Designing a nanobody against NrdH-redoxin

This site on NrdH-redoxin, from Gammaproteobacteria, poses a problem of competition with water. Its helices, strands and loops present mostly polar and charged side chains, with only a few alanines and aromatic rings among them. A binder has to replace the hydrogen bonds it displaces while finding enough surface to fit against closely. All structures and binding effects described here come from prediction, not experiment.

Target sequence: MKKLILVSLVILLYQKWGVIDSYFNPLPDYSQAHDGQVILYSTEWCGYCKKTRALLNENNIAFYEYDIEKSEEGNAQHKKLGGRGVPVLLINGEVIKGYNPTRILALANKL

Starting nanobody: EVQLVESGGGVVQPGGSLRLSCVASRISVSERSMAWYRQTPGNQRDWLATINPRGRTAYADSVKGRFTVSRDNAKNTVYLQMNSLRPEDTALYYCRDAKDGYWGQGTLVTVSS

Predicted complex (target, then binder):
Amino acid sequence: MKKLILVSLVILLYQKWGVIDSYFNPLPDYSQAHDGQVILYSTEWCGYCKKTRALLNENNIAFYEYDIEKSEEGNAQHKKLGGRGVPVLLINGEVIKGYNPTRILALANKL
Amino acid sequence: EVQLVESGGGVVQPGGSLRLSCVASRISVSERSMAWYRQTPGNQRDWLATINPRGRTAYADSVKGRFTVSRDNAKNTVYLQMNSLRPEDTALYYCRDAKDGYWGQGTLVTVSS
């Protein structure tokens, strides 16, 4: 009985972790900076960044792009989001690392 | 045609303050998100702050707590109050209509001792 109650409480706390974490570690303001548009962190010469731009354009998805080599703010945001390479996208507070067209489209269409 | 005219730039010492203004014509600053950007040579224009039609604001981490975006709807003007200025804040500052993508011509801020 007591062990089941404790496990249930741990599961409930784990399920609420997103709410608890966001209260103490709020999402960066820049997720809202462009009226909730998709934000793309990229470079000019990156092949998967080109594919990502093509995907967004072909689906008429508006986006704001930071070139992390030409934007100090874009570089800083990329690092804070845990980016180690490009492309990285921020969509409605969700971070996508790398070219993932299924997830990109799923999140962008919910905007 | 839409015009955004920035003013208030100048030379200031580190730790100083400046207030930038962006006067808009032929659009209403209260009906769309308005934003401030800055640019240094060889770099992209970097986003700093946004104010949306409901008055909600967002800031880049590098300026949060030091810069404040606001607007005066009666004057159709957006402001950027810049406090605790640092040499790395030296840049050309732009106002932008985030809805339609119009840019001003920029106002220069130099922070130097």

Residues are numbered sequentially along each chain, not by an antibody scheme. In the starting model, the nanobody's framework supplies much of the contact, reaching target residues that include Tyr64, Lys70, Ser71 and Lys80. Its CDR1 and CDR2 loops meet the target between Asp29 and Asp35. Each mutant is made from and compared with the reference, the most favorable design up to that point.

1. What does serine in place of the binder's Thr50, in CDR2, do? Result: The swap is predicted to be neutral, and the reference stands. Threonine donates a hydrogen bond to the backbone of target Ala33, whereas serine, lacking its methyl group, rests against target Gln32. The binder's Asn52 also gains contact with Gln32, and its Arg56 gains a backbone hydrogen bond there. These additions may offset the lost bond.

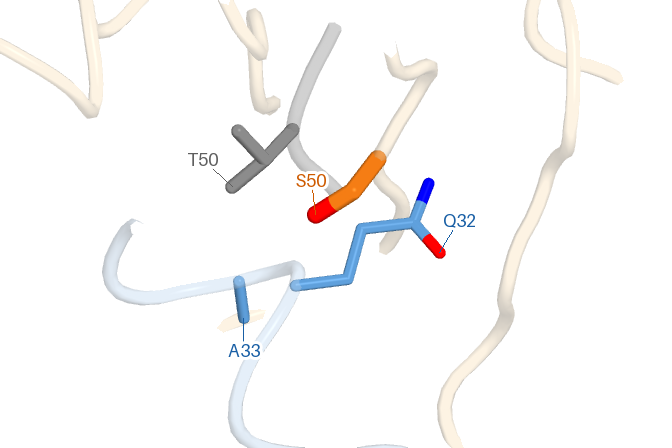
Serine in place of Thr50 near target Gln32 and Ala33, with the old side chain gray, the new one orange and target residues blue. Only one of the repeated predictions is pictured each time, with dashes for its possible hydrogen bonds; only those that persist from model to model count as bonds in the text.

2. How does the binder fare with leucine in place of Ala58, also in CDR2? Result: The predicted effect is strongly positive, and this mutant becomes the reference. Alanine touches target Asp29, while leucine lies against Gln32 and Ala33 in a target helix. The longer nonpolar side chain probably covers the alanine methyl and the carbon stretch of the glutamine, burying surface that needs no hydrogen-bond partner.

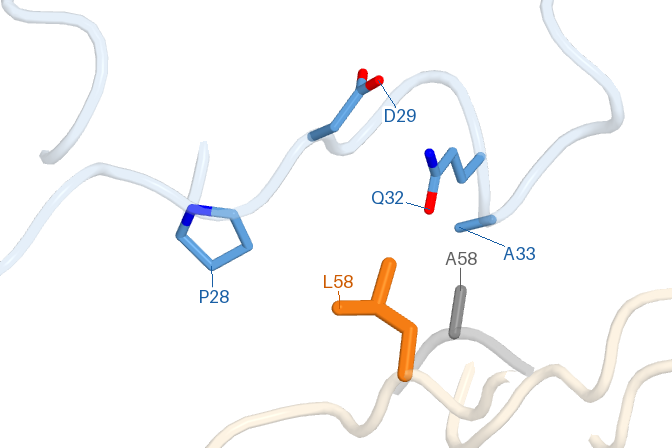
Leucine in place of Ala58, with target Pro28, Asp29, Gln32 and Ala33.

3. What follows from alanine in place of the binder's Arg56, in CDR2? Result: Predicted binding is essentially unchanged, so arginine stays. It only grazes target Gln32, and alanine makes no lasting contact. Such a marginal touch seems to contribute little.

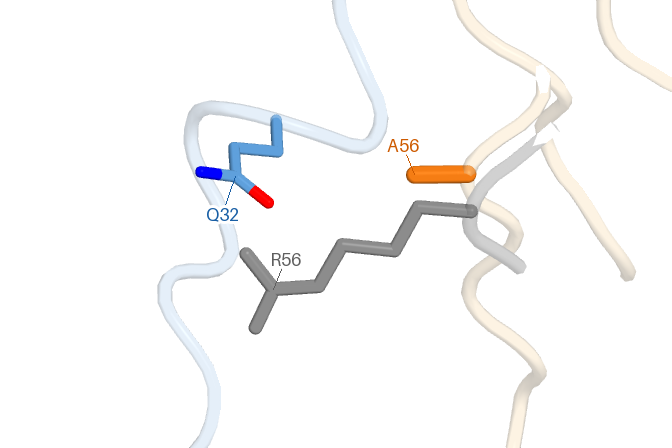
Alanine in place of Arg56, with target Gln32.

4. What is the effect of phenylalanine in place of the binder's Leu58? Result: This swap is expected to hurt badly and is dropped. Leucine fits against target Gln32 and Ala33, but the mutant cannot be placed reliably on the target. A broad, rigid ring may be too much for the space, although without a dependable structure that remains an inference.

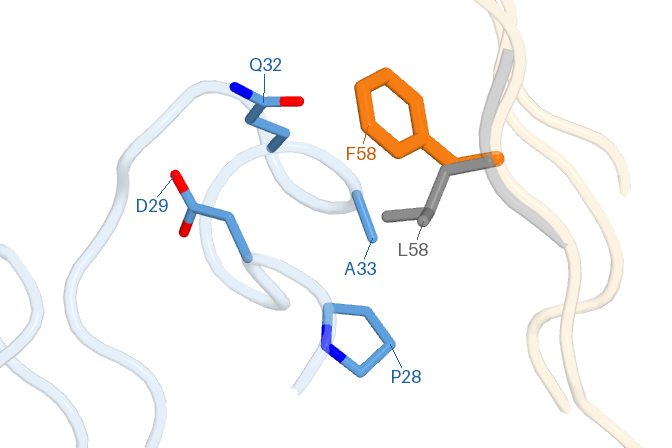
Phenylalanine in place of Leu58, laid onto the earlier design's pose, with target Pro28, Asp29, Gln32 and Ala33.

5. How does leucine in place of the binder's Arg56 compare? Result: It is predicted to be deleterious, and the reference is kept. The faint touch on target Gln32 disappears, while the binder's Gln44 gains contact with target Tyr66. Alanine gives up the same touch at no evident cost, so the contacts do not explain this loss. Leaving a larger hydrophobic group in water is one possible cause.

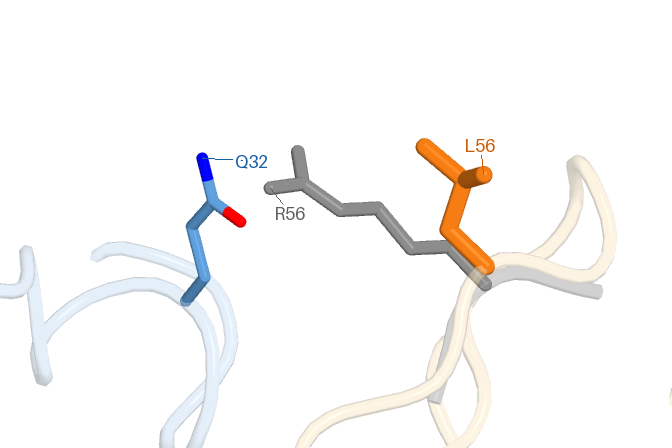
Leucine in place of Arg56, with target Gln32.

6. What happens when the binder takes both asparagine in place of Arg56 and, in CDR3, arginine in place of Lys99? Result: The pair is expected to help, and both swaps enter the reference. Asn56 has no persistent contact with the target. At position 99, lysine only brushes target Asp35, whereas arginine settles against it. Arginine's longer reach and broad charged end suit a carboxylate, but this mutant alone cannot divide the credit between the swaps.

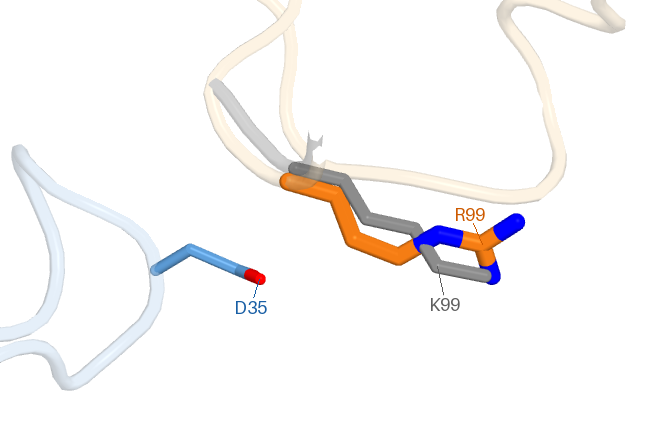
Arginine in place of Lys99, with target Asp35.

7. What comes of lysine in place of the binder's Arg32, in CDR1? Result: The swap is predicted to be beneficial and is carried forward. Neither side chain stays in contact with the target, but the interface shifts elsewhere. The binder's Arg99 gains a salt bridge to target Asp35, a hydrogen bond to that residue's backbone and contact with Gln37. The binder's Tyr37 loses its hydrogen bond and close contact with target His34. The benefit plausibly comes from the better-seated Arg99, though how lysine brings this about is unclear.

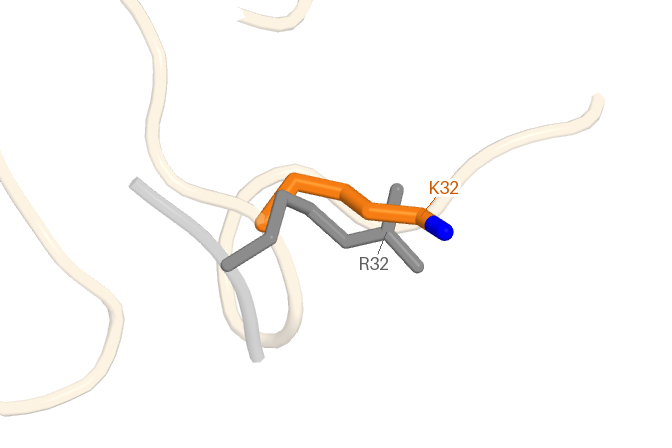
Lysine in place of Arg32, with no target residue near enough to be drawn.

8. What does returning arginine in place of the binder's Asn56 do? Result: The predicted effect is neutral, and asparagine remains. Neither residue engages the target steadily. This reversal suggests that the gain in mutant 6 comes mainly from Arg99, with the caveat that Lys32 is now present too.

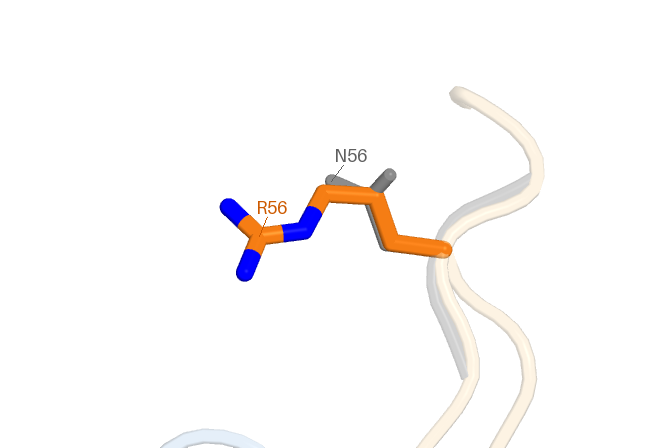
Arginine in place of Asn56, with no target residue within drawing range.

9. How does the interface respond to asparagine in place of the binder's Leu58? Result: The predicted effect is strongly negative, so leucine is retained. Asparagine still touches target Ala33 but loses Gln32. It branches much as leucine does, yet ends in a polar amide that is costly to take out of water. Together with alanine and phenylalanine, it points to a need for both nonpolar character and intermediate size.

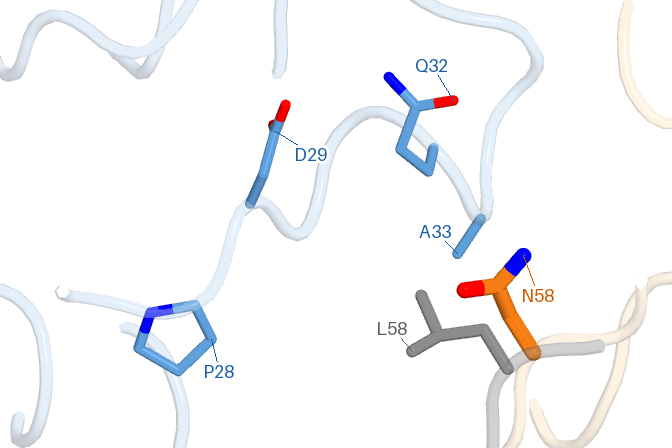
Asparagine in place of Leu58, with target Pro28, Asp29, Gln32 and Ala33.

10. What is the combined effect of threonine in place of Ser33, in the binder's CDR1, and lysine in place of Arg54, in CDR2? Result: Together they are predicted to be neutral, and neither is adopted. Threonine keeps serine's hydrogen bond and close contact with target Asp35, as its shared hydroxyl would suggest. Position 54 stays clear of the target with either side chain. The binder's Trp47 gains contact with target Tyr66, without an evident net benefit.

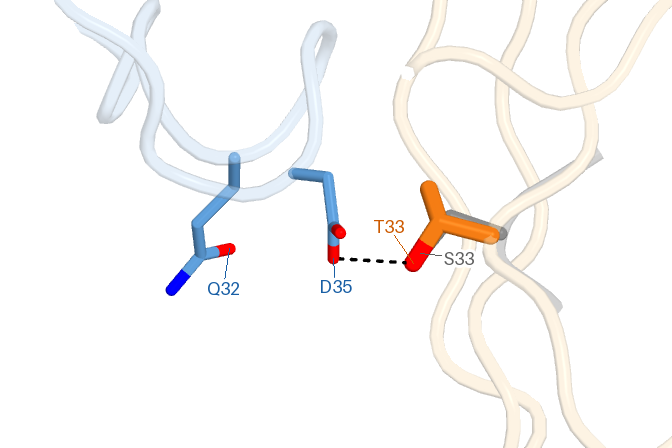
Threonine in place of Ser33, with target Gln32 and Asp35.

11. What about aspartate in place of the binder's Ser33? Result: The swap is predicted to be severely deleterious and is set aside. Serine hydrogen-bonds to target Asp35, whereas this mutant yields no trustworthy binding arrangement. The likely problem is that a hydrogen-bond donor gives way to a negative charge facing another negative charge.

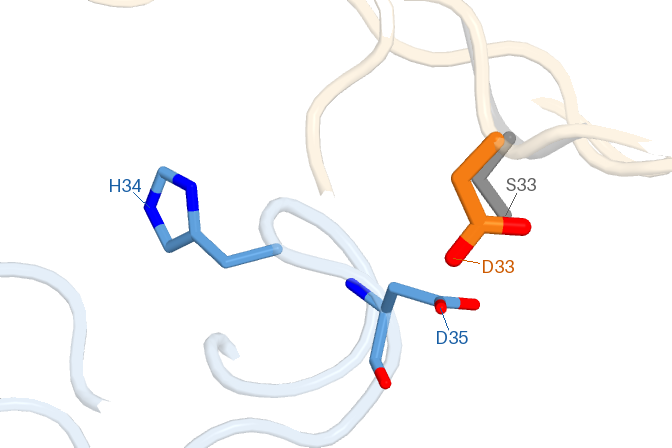
Aspartate in place of Ser33, laid onto the earlier design's pose, with target His34 and Asp35.

12. How does arginine in place of the binder's Thr50 perform? Result: It is expected to hurt greatly, and threonine stays. Both residues touch target Ala33, but the hydrogen bond moves from the backbone of Ala33 to that of Gln32. That exchange alone hardly explains so large a loss. Since serine is tolerated, arginine's bulk or charge may be poorly accommodated here.

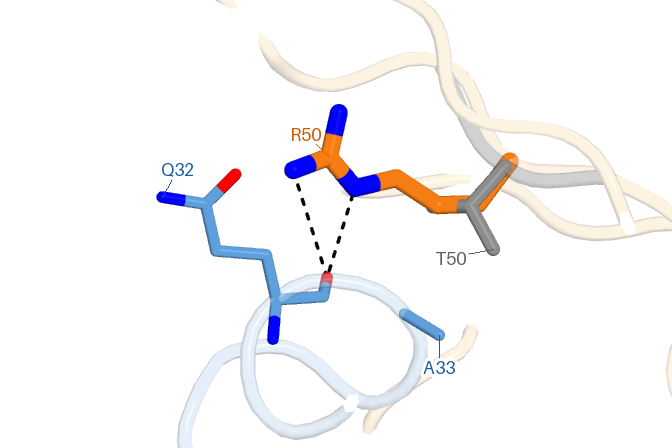
Arginine in place of Thr50, with target Gln32 and Ala33.

13. What does glutamate in place of the binder's Ser33 bring? Result: The predicted effect is sharply negative, and the reference holds. Where serine bonds to target Asp35, glutamate leaves the whole placement of the binder uncertain. Its extra length apparently offers no escape from the charge repulsion suspected for aspartate.

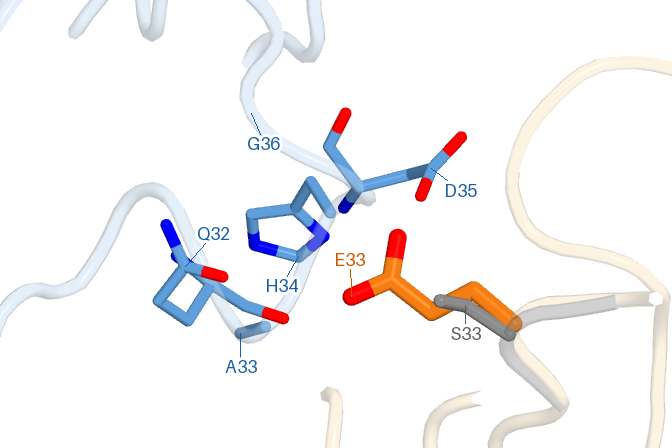
Glutamate in place of Ser33, laid onto the earlier design's pose, with target residues Gln32 through Gly36.

14. What happens with isoleucine in place of the binder's Arg99? Result: This mutant is predicted to bind far more weakly and is not kept. Arginine pairs with the charge of target Asp35, bonds to its backbone and lies against Gln37. No credible complex emerges with isoleucine, whose hydrocarbon side chain can supply neither polar interaction to this target loop.

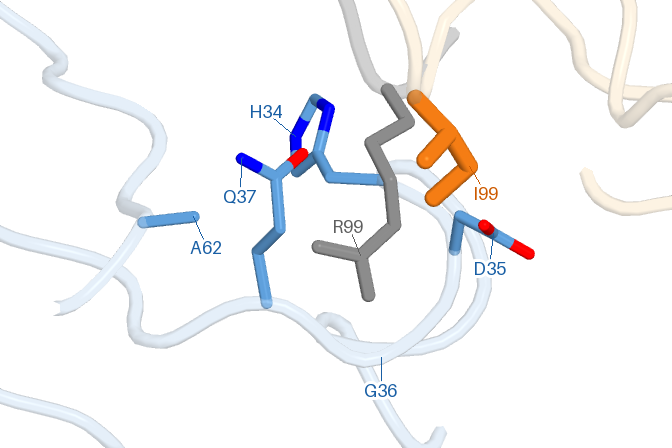
Isoleucine in place of Arg99, laid onto the earlier design's pose, with target His34, Asp35, Gly36, Gln37 and Ala62.

15. How does glutamine in place of the binder's Arg99 fare? Result: The swap is predicted to be highly deleterious, so arginine remains. The model no longer settles on a dependable binding position. Glutamine can donate hydrogen bonds, but it is shorter and cannot form a salt bridge with target Asp35. Polarity alone appears insufficient.

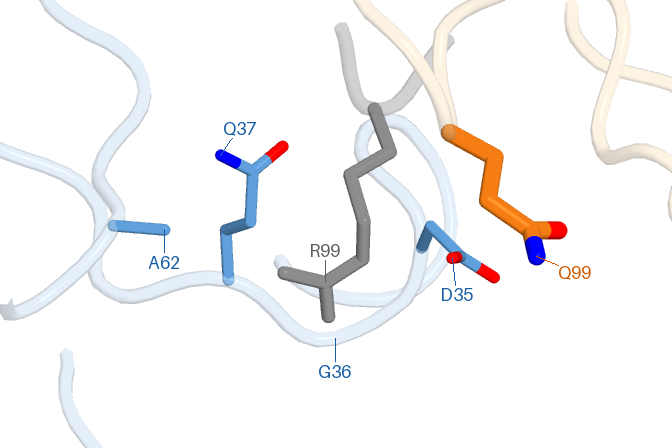
Glutamine in place of Arg99, laid onto the earlier design's pose, with target Asp35, Gly36, Gln37 and Ala62.

16. What is the consequence of isoleucine in place of the binder's Ser33? Result: A large negative effect is predicted, and serine is kept. The mutant's position on the target is unreliable. Isoleucine branches like the tolerated threonine but is bulkier and has no hydroxyl for target Asp35. Avoiding negative charge therefore seems not to be enough here.

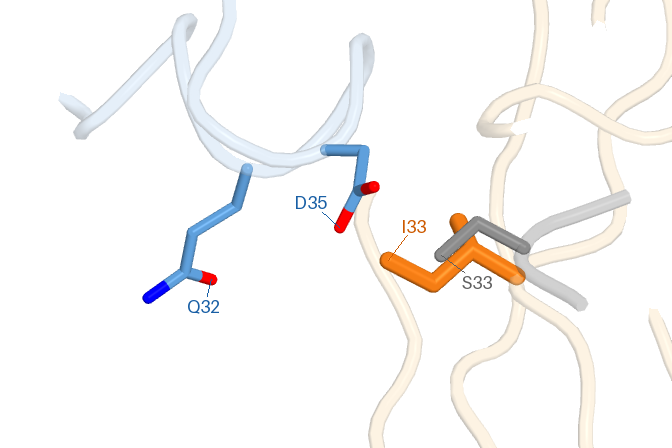
Isoleucine in place of Ser33, with target Gln32 and Asp35.

17. What does threonine in place of the binder's Arg99 do? Result: It is expected to hurt substantially, leaving the reference unchanged. No well-defined complex is obtained. Threonine is uncharged and probably too short to reproduce arginine's hold on target Asp35 and Gln37, consistent with the isoleucine and glutamine results.

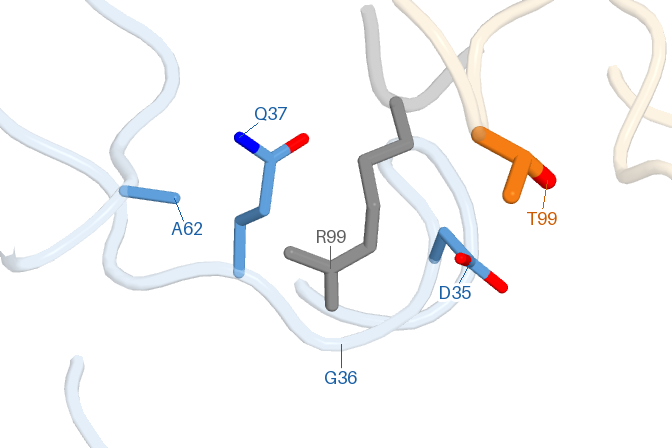
Threonine in place of Arg99, laid onto the earlier design's pose, with target Asp35, Gly36, Gln37 and Ala62.

The best design overall is mutant 7, which differs from the start by Lys32, Asn56, Leu58 and Arg99. It is predicted to bind far better than the starting nanobody, and its interface is modelled with confidence.

Final nanobody: EVQLVESGGGVVQPGGSLRLSCVASRISVSEKSMAWYRQTPGNQRDWLATINPRGNTLYADSVKGRFTVSRDNAKNTVYLQMNSLRPEDTALYYCRDARDGYWGQGTLVTVSS

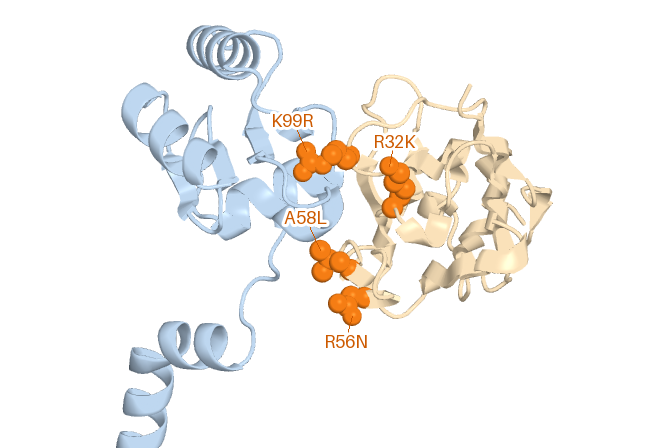
The whole final complex, with the target pale blue, the binder pale orange and side chains that differ from the start as orange spheres.

What does this target want from a binder? The predictions favor keeping a broad framework contact, although these residues are never varied here. The binder's Gln44 hydrogen-bonds to the target backbone at Glu65, Asp67 and Lys70, and its Asp46 bonds to Ser71 and the backbone of Glu72 and Glu73. Its Asp61 pairs with target Lys80, Tyr37 rests on Tyr64, and Trp47 lies against Ala33, His34 and Glu73.

Around target Asp35, the predictions favor a small hydroxyl side chain at binder position 33 and a long, positively charged arginine at 99. Against target Gln32 and Ala33, they favor a medium-sized aliphatic residue, leucine, at 58 and a compact threonine or serine at 50. Lysine is preferred to arginine at 32, apparently indirectly, while 56 accepts alanine, asparagine or arginine. The choices predicted to weaken binding, and so to avoid, are acidic residues or isoleucine at 33, shorter uncharged residues at 99, phenylalanine or asparagine at 58, arginine at 50 and leucine at 56.